# A minibinder against a bacterial methyltransferase type 11 domain

The starting design is an 86-residue minibinder that lies against a strand of its target, a bacterial methyltransferase type 11 domain-containing protein. All structures and binding effects here are computed from models, not measured.

Target: MTTSEPAAPPTAATGDDHFQPGETLARLYPEAAVGGFTRHDGFVDFYTRVNALLTPESEVLDFGAGRGQWAHDPMPATHLALRSFHERVRRVVGIDVDTAVISNPTLEDALVVPPGSPIPYPDQSFDLVLADYVLEHVTEADAPGVAAEVLRVLRPGGWFAARTPNKWGLIGLGARSVPNHLHTRVLSRLQPGRKAEDVFPVEYHMNTRRHLARLFPEPNRLVVYGHNSEPTYMGNSVPAWRAAQFLDRLTPPRLASTLMVFVQKA

Starting binder: MDKFKLYFVVEDGKIKFDKKFPKIDSGSFILKAKFLRSGREYYFRTSDSRLEDVLLRFVNVEKRLDPTVTDDDLWEVEILGIIKKK

Computed backbone of the complex, before any changes:
Amino acid sequence: MTTSEPAAPPTAATGDDHFQPGETLARLYPEAAVGGFTRHDGFVDFYTRVNALLTPESEVLDFGAGRGQWAHDPMPATHLALRSFHERVRRVVGIDVDTAVISNPTLEDALVVPPGSPIPYPDQSFDLVLADYVLEHVTEADAPGVAAEVLRVLRPGGWFAARTPNKWGLIGLGARSVPNHLHTRVLSRLQPGRKAEDVFPVEYHMNTRRHLARLFPEPNRLVVYGHNSEPTYMGNSVPAWRAAQFLDRLTPPRLASTLMVFVQKA
Amino acid sequence: MDKFKLYFVVEDGKIKFDKKFPKIDSGSFILKAKFLRSGREYYFRTSDSRLEDVLLRFVNVEKRLDPTVTDDDLWEVEILGIIKKK
């Protein structure tokens, strides 16, 4: 959700079916008036699939859980319901390198772990491990260990579910062309509400199909597909949104901006 | 709140503190466990009933990181706060 949405009657409460999209989104995607999401909504795509993998007895690890800011941000009622699965499963526990995870209200237990350390849970503890925009921050040196630990803590038949920026997507290609110290300046021009301190170095070591296949080899089942959502990164410019939509239609699937990743442990 | 520190080792598969750990009937502790040999710190939130299991899992992490780690190696736990349930 951008902070530059025009002032409008849509002051719909968070978690309310009356959520009102911003003017640009509503103009380009009229279906958003029905439930507050477009037919290209990546959050809905991902979390609908996550929920399909869960039962009331599921035990879930939120890997890189963060502070749980999503629980406080305004969002459509459907998004909130999809993400609030912690209320409908046996338990959700979380780990992160950042101490902010301690205050995450969606977690039964919250543990801060050093980067690259083993996951502090026994073998076969979880039915699902969730990593929502976390994998892009795992270093090349840590990636094999992280993948092995994810598989170790999953039960047979359990799932790892992640979404991450695609190394070969248009945003990813741009980020690789700009030195890290300049990334905050570029992002602030494209996303005016984004603070410089919110931009972290991007590692790109677990975010291609080939890399993932090496990390999660057979007999595990690897499902990876690309996804292009509505181009909110273009701010409030209708022409910029139209250009991005056009480029997305011409973009081969392997260049999609986001990868959706699902691994079933054998 | 004044810092409240305890020390522990593992004895017979259980956490043995140098003094009695405070008990709460509901809610969670906010804690820092430090493995004194490595200096590594584990910041966490858990309930009274799950605390021993969490600490044993951190001991296991240190043993996996360094095979020379034993049950006799000393840990420090600092209680940083309590979150009460209602």

The binder's fourth strand pairs with the target's strand at A110 and V112. Its first helix runs from the target's acidic E108 and D109, across a proline-rich loop (P118 to P122), to E149 and R152. Each variant is built on, and compared with, the best design so far.

## R50H and F58I

On the binder's helix, R50 forms a salt bridge with target D109, and F58 rests against target L111 and P120. How do R50H and F58I affect predicted affinity?

It drops sharply. H50 hydrogen-bonds to D109 but loses the salt bridge, and I58 finds no steady partner. Either loss could contribute.

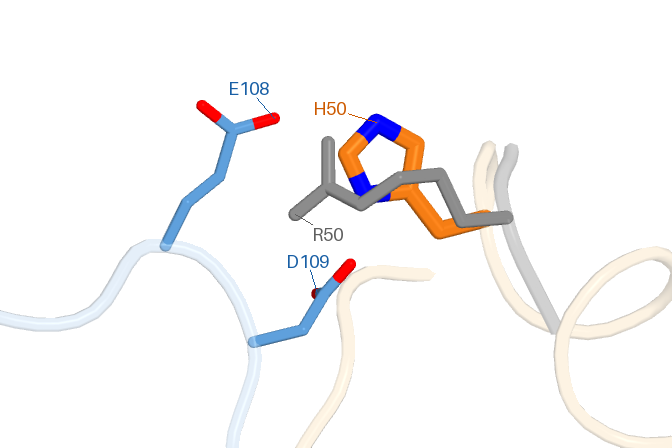
R50H beside target E108 and D109, with the old side chain gray, the new one orange and target residues blue. The close-ups each come from a single predicted structure, whose polar contacts are dashed; some don't hold up in repeat predictions, and the text doesn't count them.

## R40G and R45N

On the binder's strand, R40 touches target P114, while R45 hydrogen-bonds to the backbone of target I102, N104, L107 and A110. Would you expect R40G with R45N to push affinity up or down?

Far down, in the prediction. G40 only grazes P114, and N45 holds just I102. Asparagine is probably too short for arginine's network, though both mutations may matter.

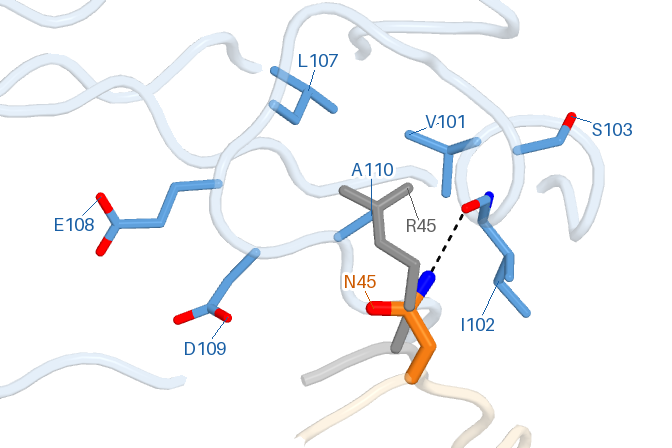
R45N near target I102, L107 and A110.

## R57N

The binder's helical R57 lies against target P120 and Y121, hydrogen-bonding to both. Would the R57N variant lose grip in the model?

No, its predicted grip tightens, and R57N is carried forward. N57 touches target P122 instead, and binder R50 now meets target R91. The contacts do not readily explain the gain; perhaps a shorter side chain fits this loop more easily.

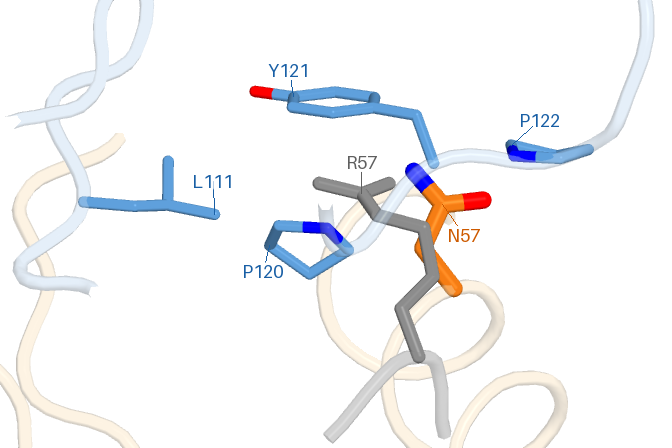
R57N beside target P120, Y121 and P122.

## Y43F and R45Y

Binder Y43 pairs with target V112, and R45 ties down the backbone around target I102. Are Y43F and R45Y predicted to favour binding or disfavour it?

They strongly disfavour it, and the model cannot place the binder reliably. Tyrosine cannot reproduce arginine's hydrogen bonds, a plausible cause, although Y43F is not tested alone.

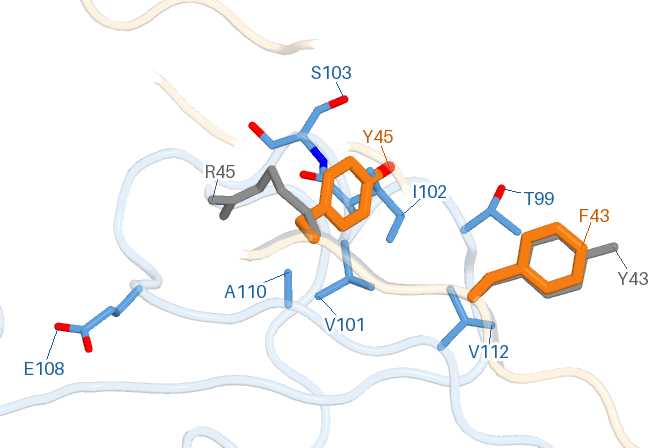
R45Y and Y43F laid onto the earlier design's pose, near target I102, A110 and V112.

## F58I

Binder F58 spans target L111 and P120. What happens to predicted affinity with F58I alone?

It holds steady, and F58 stays. I58 keeps L111, while binder V54 gains contact with target D109. The ring seems dispensable, which casts suspicion on R50H in the first variant, though that one still had R57.

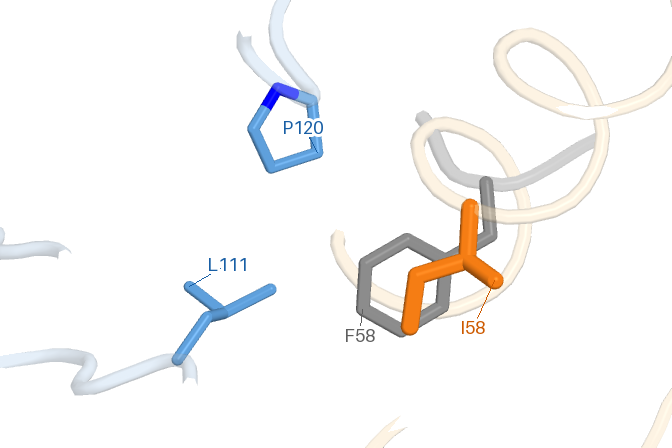
F58I beside target L111 and P120.

## S47Y

S47, in a binder loop, only brushes target D109. Is the S47Y variant predicted to be the better binder?

No, it is comparable and is not kept. Y47's backbone hydrogen-bonds to target E108 and D109, but binder R50 loses a salt bridge with E108. The gains and losses may cancel.

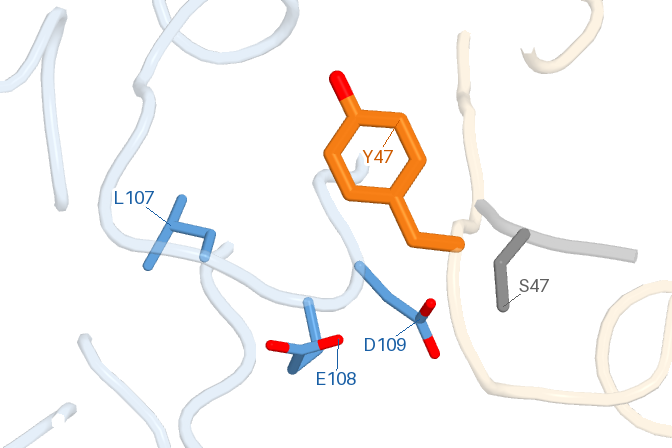
S47Y near target L107, E108 and D109.

## T46H and V61W

On the binder's strand, T46 hydrogen-bonds to target D109; on its helix, V61 sits against target P118 and P120. What is the computed effect of T46H with V61W?

Affinity decreases steeply, and no trustworthy pose emerges. Both replacements are bulkier, so crowding at either site is plausible.

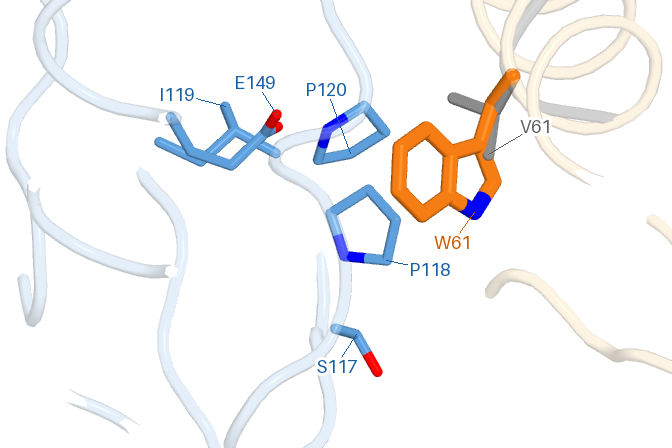
V61W laid onto the earlier design's pose, near target P118 and P120.

## N57Q and L65V

Binder N57 touches target P122, and L65, farther along the helix, touches target P118. Do N57Q and L65V move predicted affinity up or down?

Down. Q57 adds contact with target Y121, while V65 hardly reaches P118. Extra length at one position or lost reach at the other could be responsible.

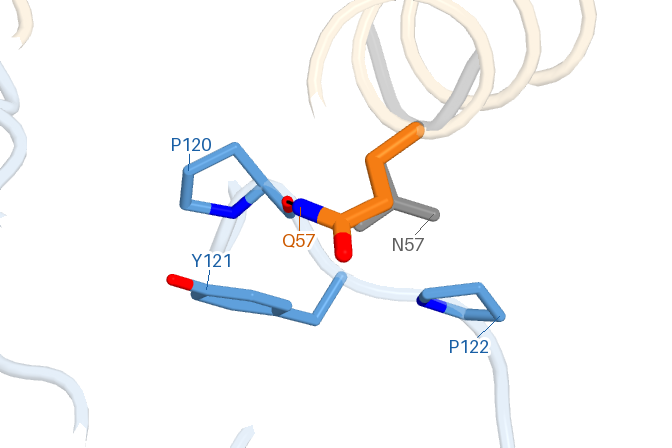
N57Q beside target P120, Y121 and P122.

## F58I and L65M

Binder F58 covers target L111 and P120, and L65 meets target P118. With F58I and L65M, would the modelled grip loosen?

No, it stays about the same, and neither is kept. I58 retains L111 and M65 retains P118, suggesting that other hydrophobic side chains can serve if they reach.

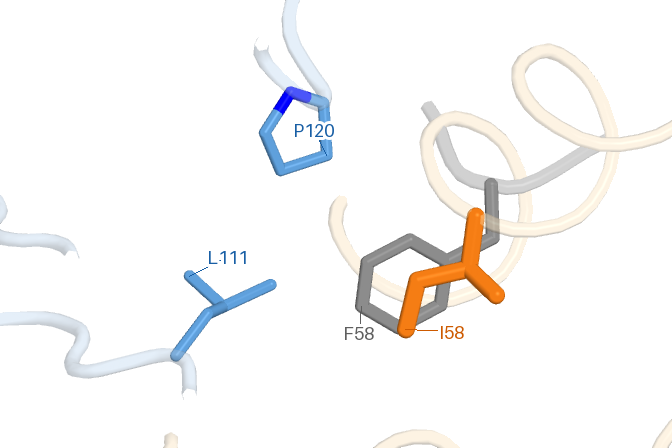
F58I between target L111 and P120.

## R50L and F58Y

Binder R50 forms salt bridges with target E108 and D109, and F58 lies on target L111 and P120. Does the model favour R50L with F58Y?

It disfavours them. Y58 keeps its partners and adds a hydrogen bond to the backbone of target V112, but L50 merely touches E108. Losing the charge beside acidic residues is the likelier cost.

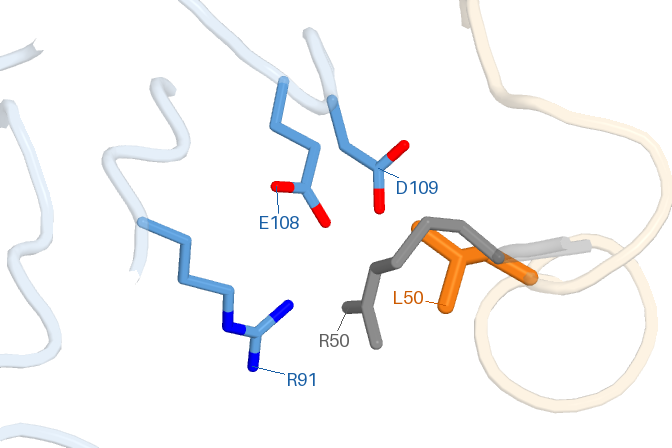
R50L near target R91, E108 and D109.

## F44I and V54L

F44, on the binder's strand, contacts target L111, while V54, on its helix, skims target D109. What happens to predicted affinity with F44I and V54L?

It barely moves, so neither is kept. I44 still meets L111, and L54 reaches D109 and target Y121. More contact need not make a better design.

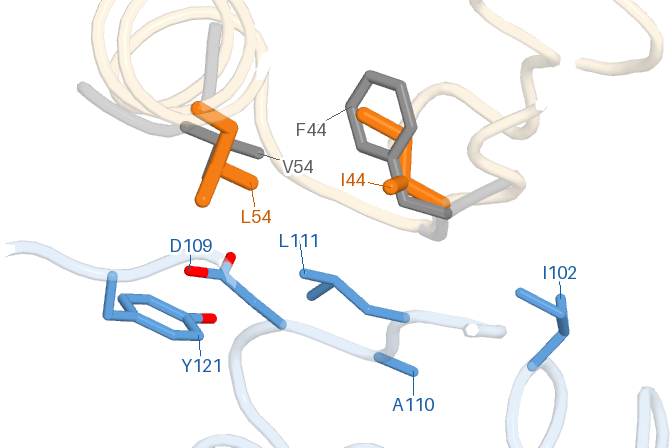
F44I and V54L near target D109, L111 and Y121.

## R50Q and R64E

Binder R50 pairs with target E108 and D109. At the helix's far end, R64 pairs with target E149, close to the like-charged R152. Is the R50Q and R64E variant predicted to bind better?

No, much worse. The pose shifts, and neither new residue holds a steady contact. Removing salt bridges at both ends probably unmoors the helix.

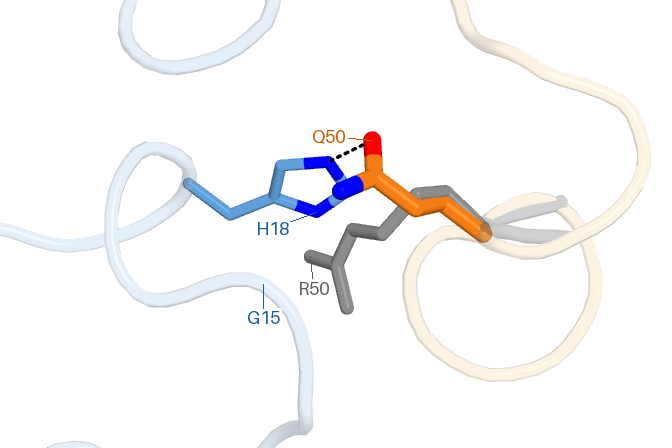
R50Q with the old binder laid onto the new pose, near target G15 and H18.

## T46Y

Binder T46 hydrogen-bonds to target D109. How does T46Y alone affect predicted affinity?

It decreases greatly. Y46 scarcely touches E108 and D109, the hydrogen bond disappears, and binder R50 loses its salt bridge with E108. A ring seems to fit poorly here, consistent with the variant containing T46H.

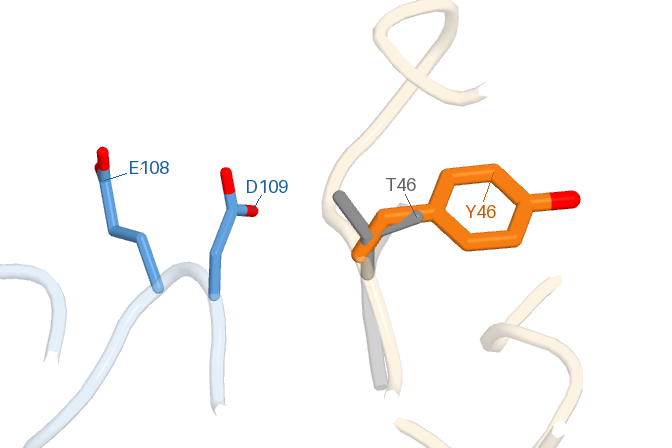
T46Y near target E108 and D109.

## N57Q

Binder N57 rests against target P122. Would you expect N57Q alone to push affinity up or down?

The prediction is down, even though Q57 touches target P120, Y121 and P122. Glutamine is asparagine lengthened by a methylene, so length appears to be the liability. This mutation could also account for the decline seen alongside L65V.

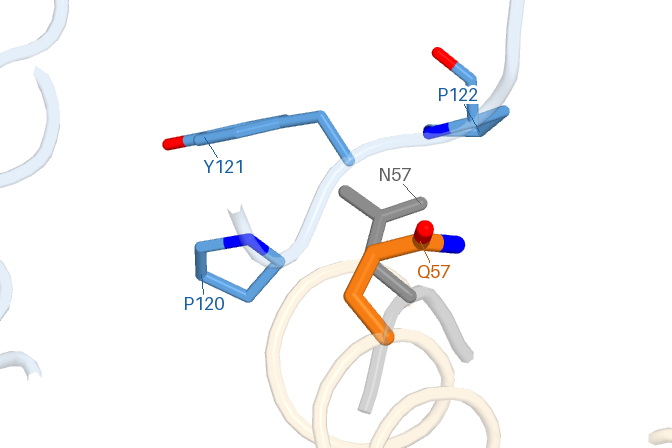
N57Q against target P120, Y121 and P122.

## N57S

Again the site is binder N57, next to target P122. Would N57S loosen the modelled grip?

No, it stays much the same, and N57 remains. S57 touches target Y121 instead. Short serine and asparagine both fare better than glutamine or arginine, so size seems to matter more than the exact partner.

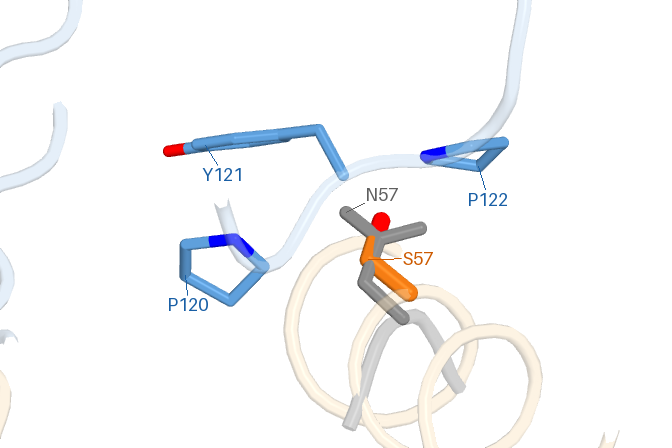
N57S near target P120, Y121 and P122.

## F44A and V61A

Binder F44 contacts target L111, and V61 contacts target P118 and P120. Are F44A and V61A predicted to favour binding or disfavour it?

They favour it, and both are kept. A44 makes only glancing contacts, and A61 retains P120. Meanwhile, binder Y42 gains target V113 and P114, and R40 regains P114. Less bulk may let the strand settle against the target, but neither mutation can be credited alone.

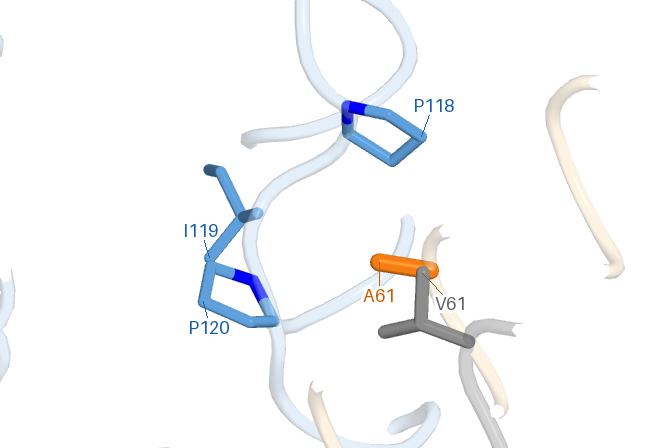
V61A near target P118, I119 and P120.

## What this target wants

The best design overall carries F44A, R57N and V61A. It is predicted to bind better than the start, with a confidently modelled interface.

Final binder: MDKFKLYFVVEDGKIKFDKKFPKIDSGSFILKAKFLRSGREYYARTSDSRLEDVLLNFVNAEKRLDPTVTDDDLWEVEILGIIKKK

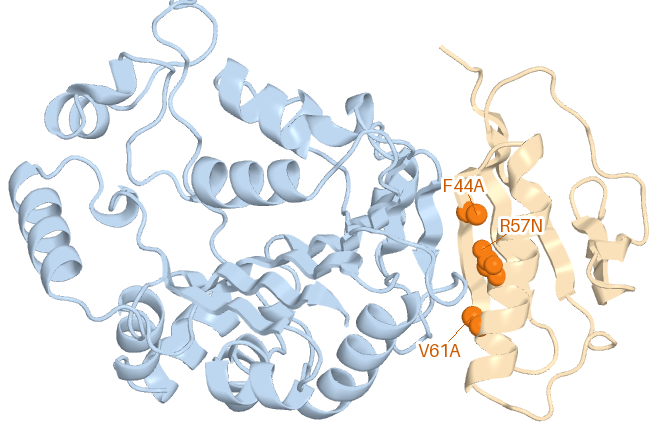
The final complex, with the target pale blue, the binder pale orange and side chains that differ from the start as orange spheres.

The predictions favour a binder strand paired with target A110 and V112 through R45 and Y43, with R45's long side chain reaching the backbone of target I102, N104 and L107. At the target's acidic E108 and D109, they favour a small hydrogen-bonding residue at binder position 46 and arginine at 50. Binder R64 supplies a salt bridge to target E149. The evidence for all these arginines comes only from paired mutations.

Along the target's proline-rich loop, the predictions favour a short polar residue at binder position 57 and hydrophobic side chains at 58 and 65 that reach L111 and P118. Alanines at 44 and 61 do well together. The changes to avoid are a ring at 46, a long side chain at 57 and, less certainly, tryptophan at 61 or the loss of arginine at 45, 50 or 64.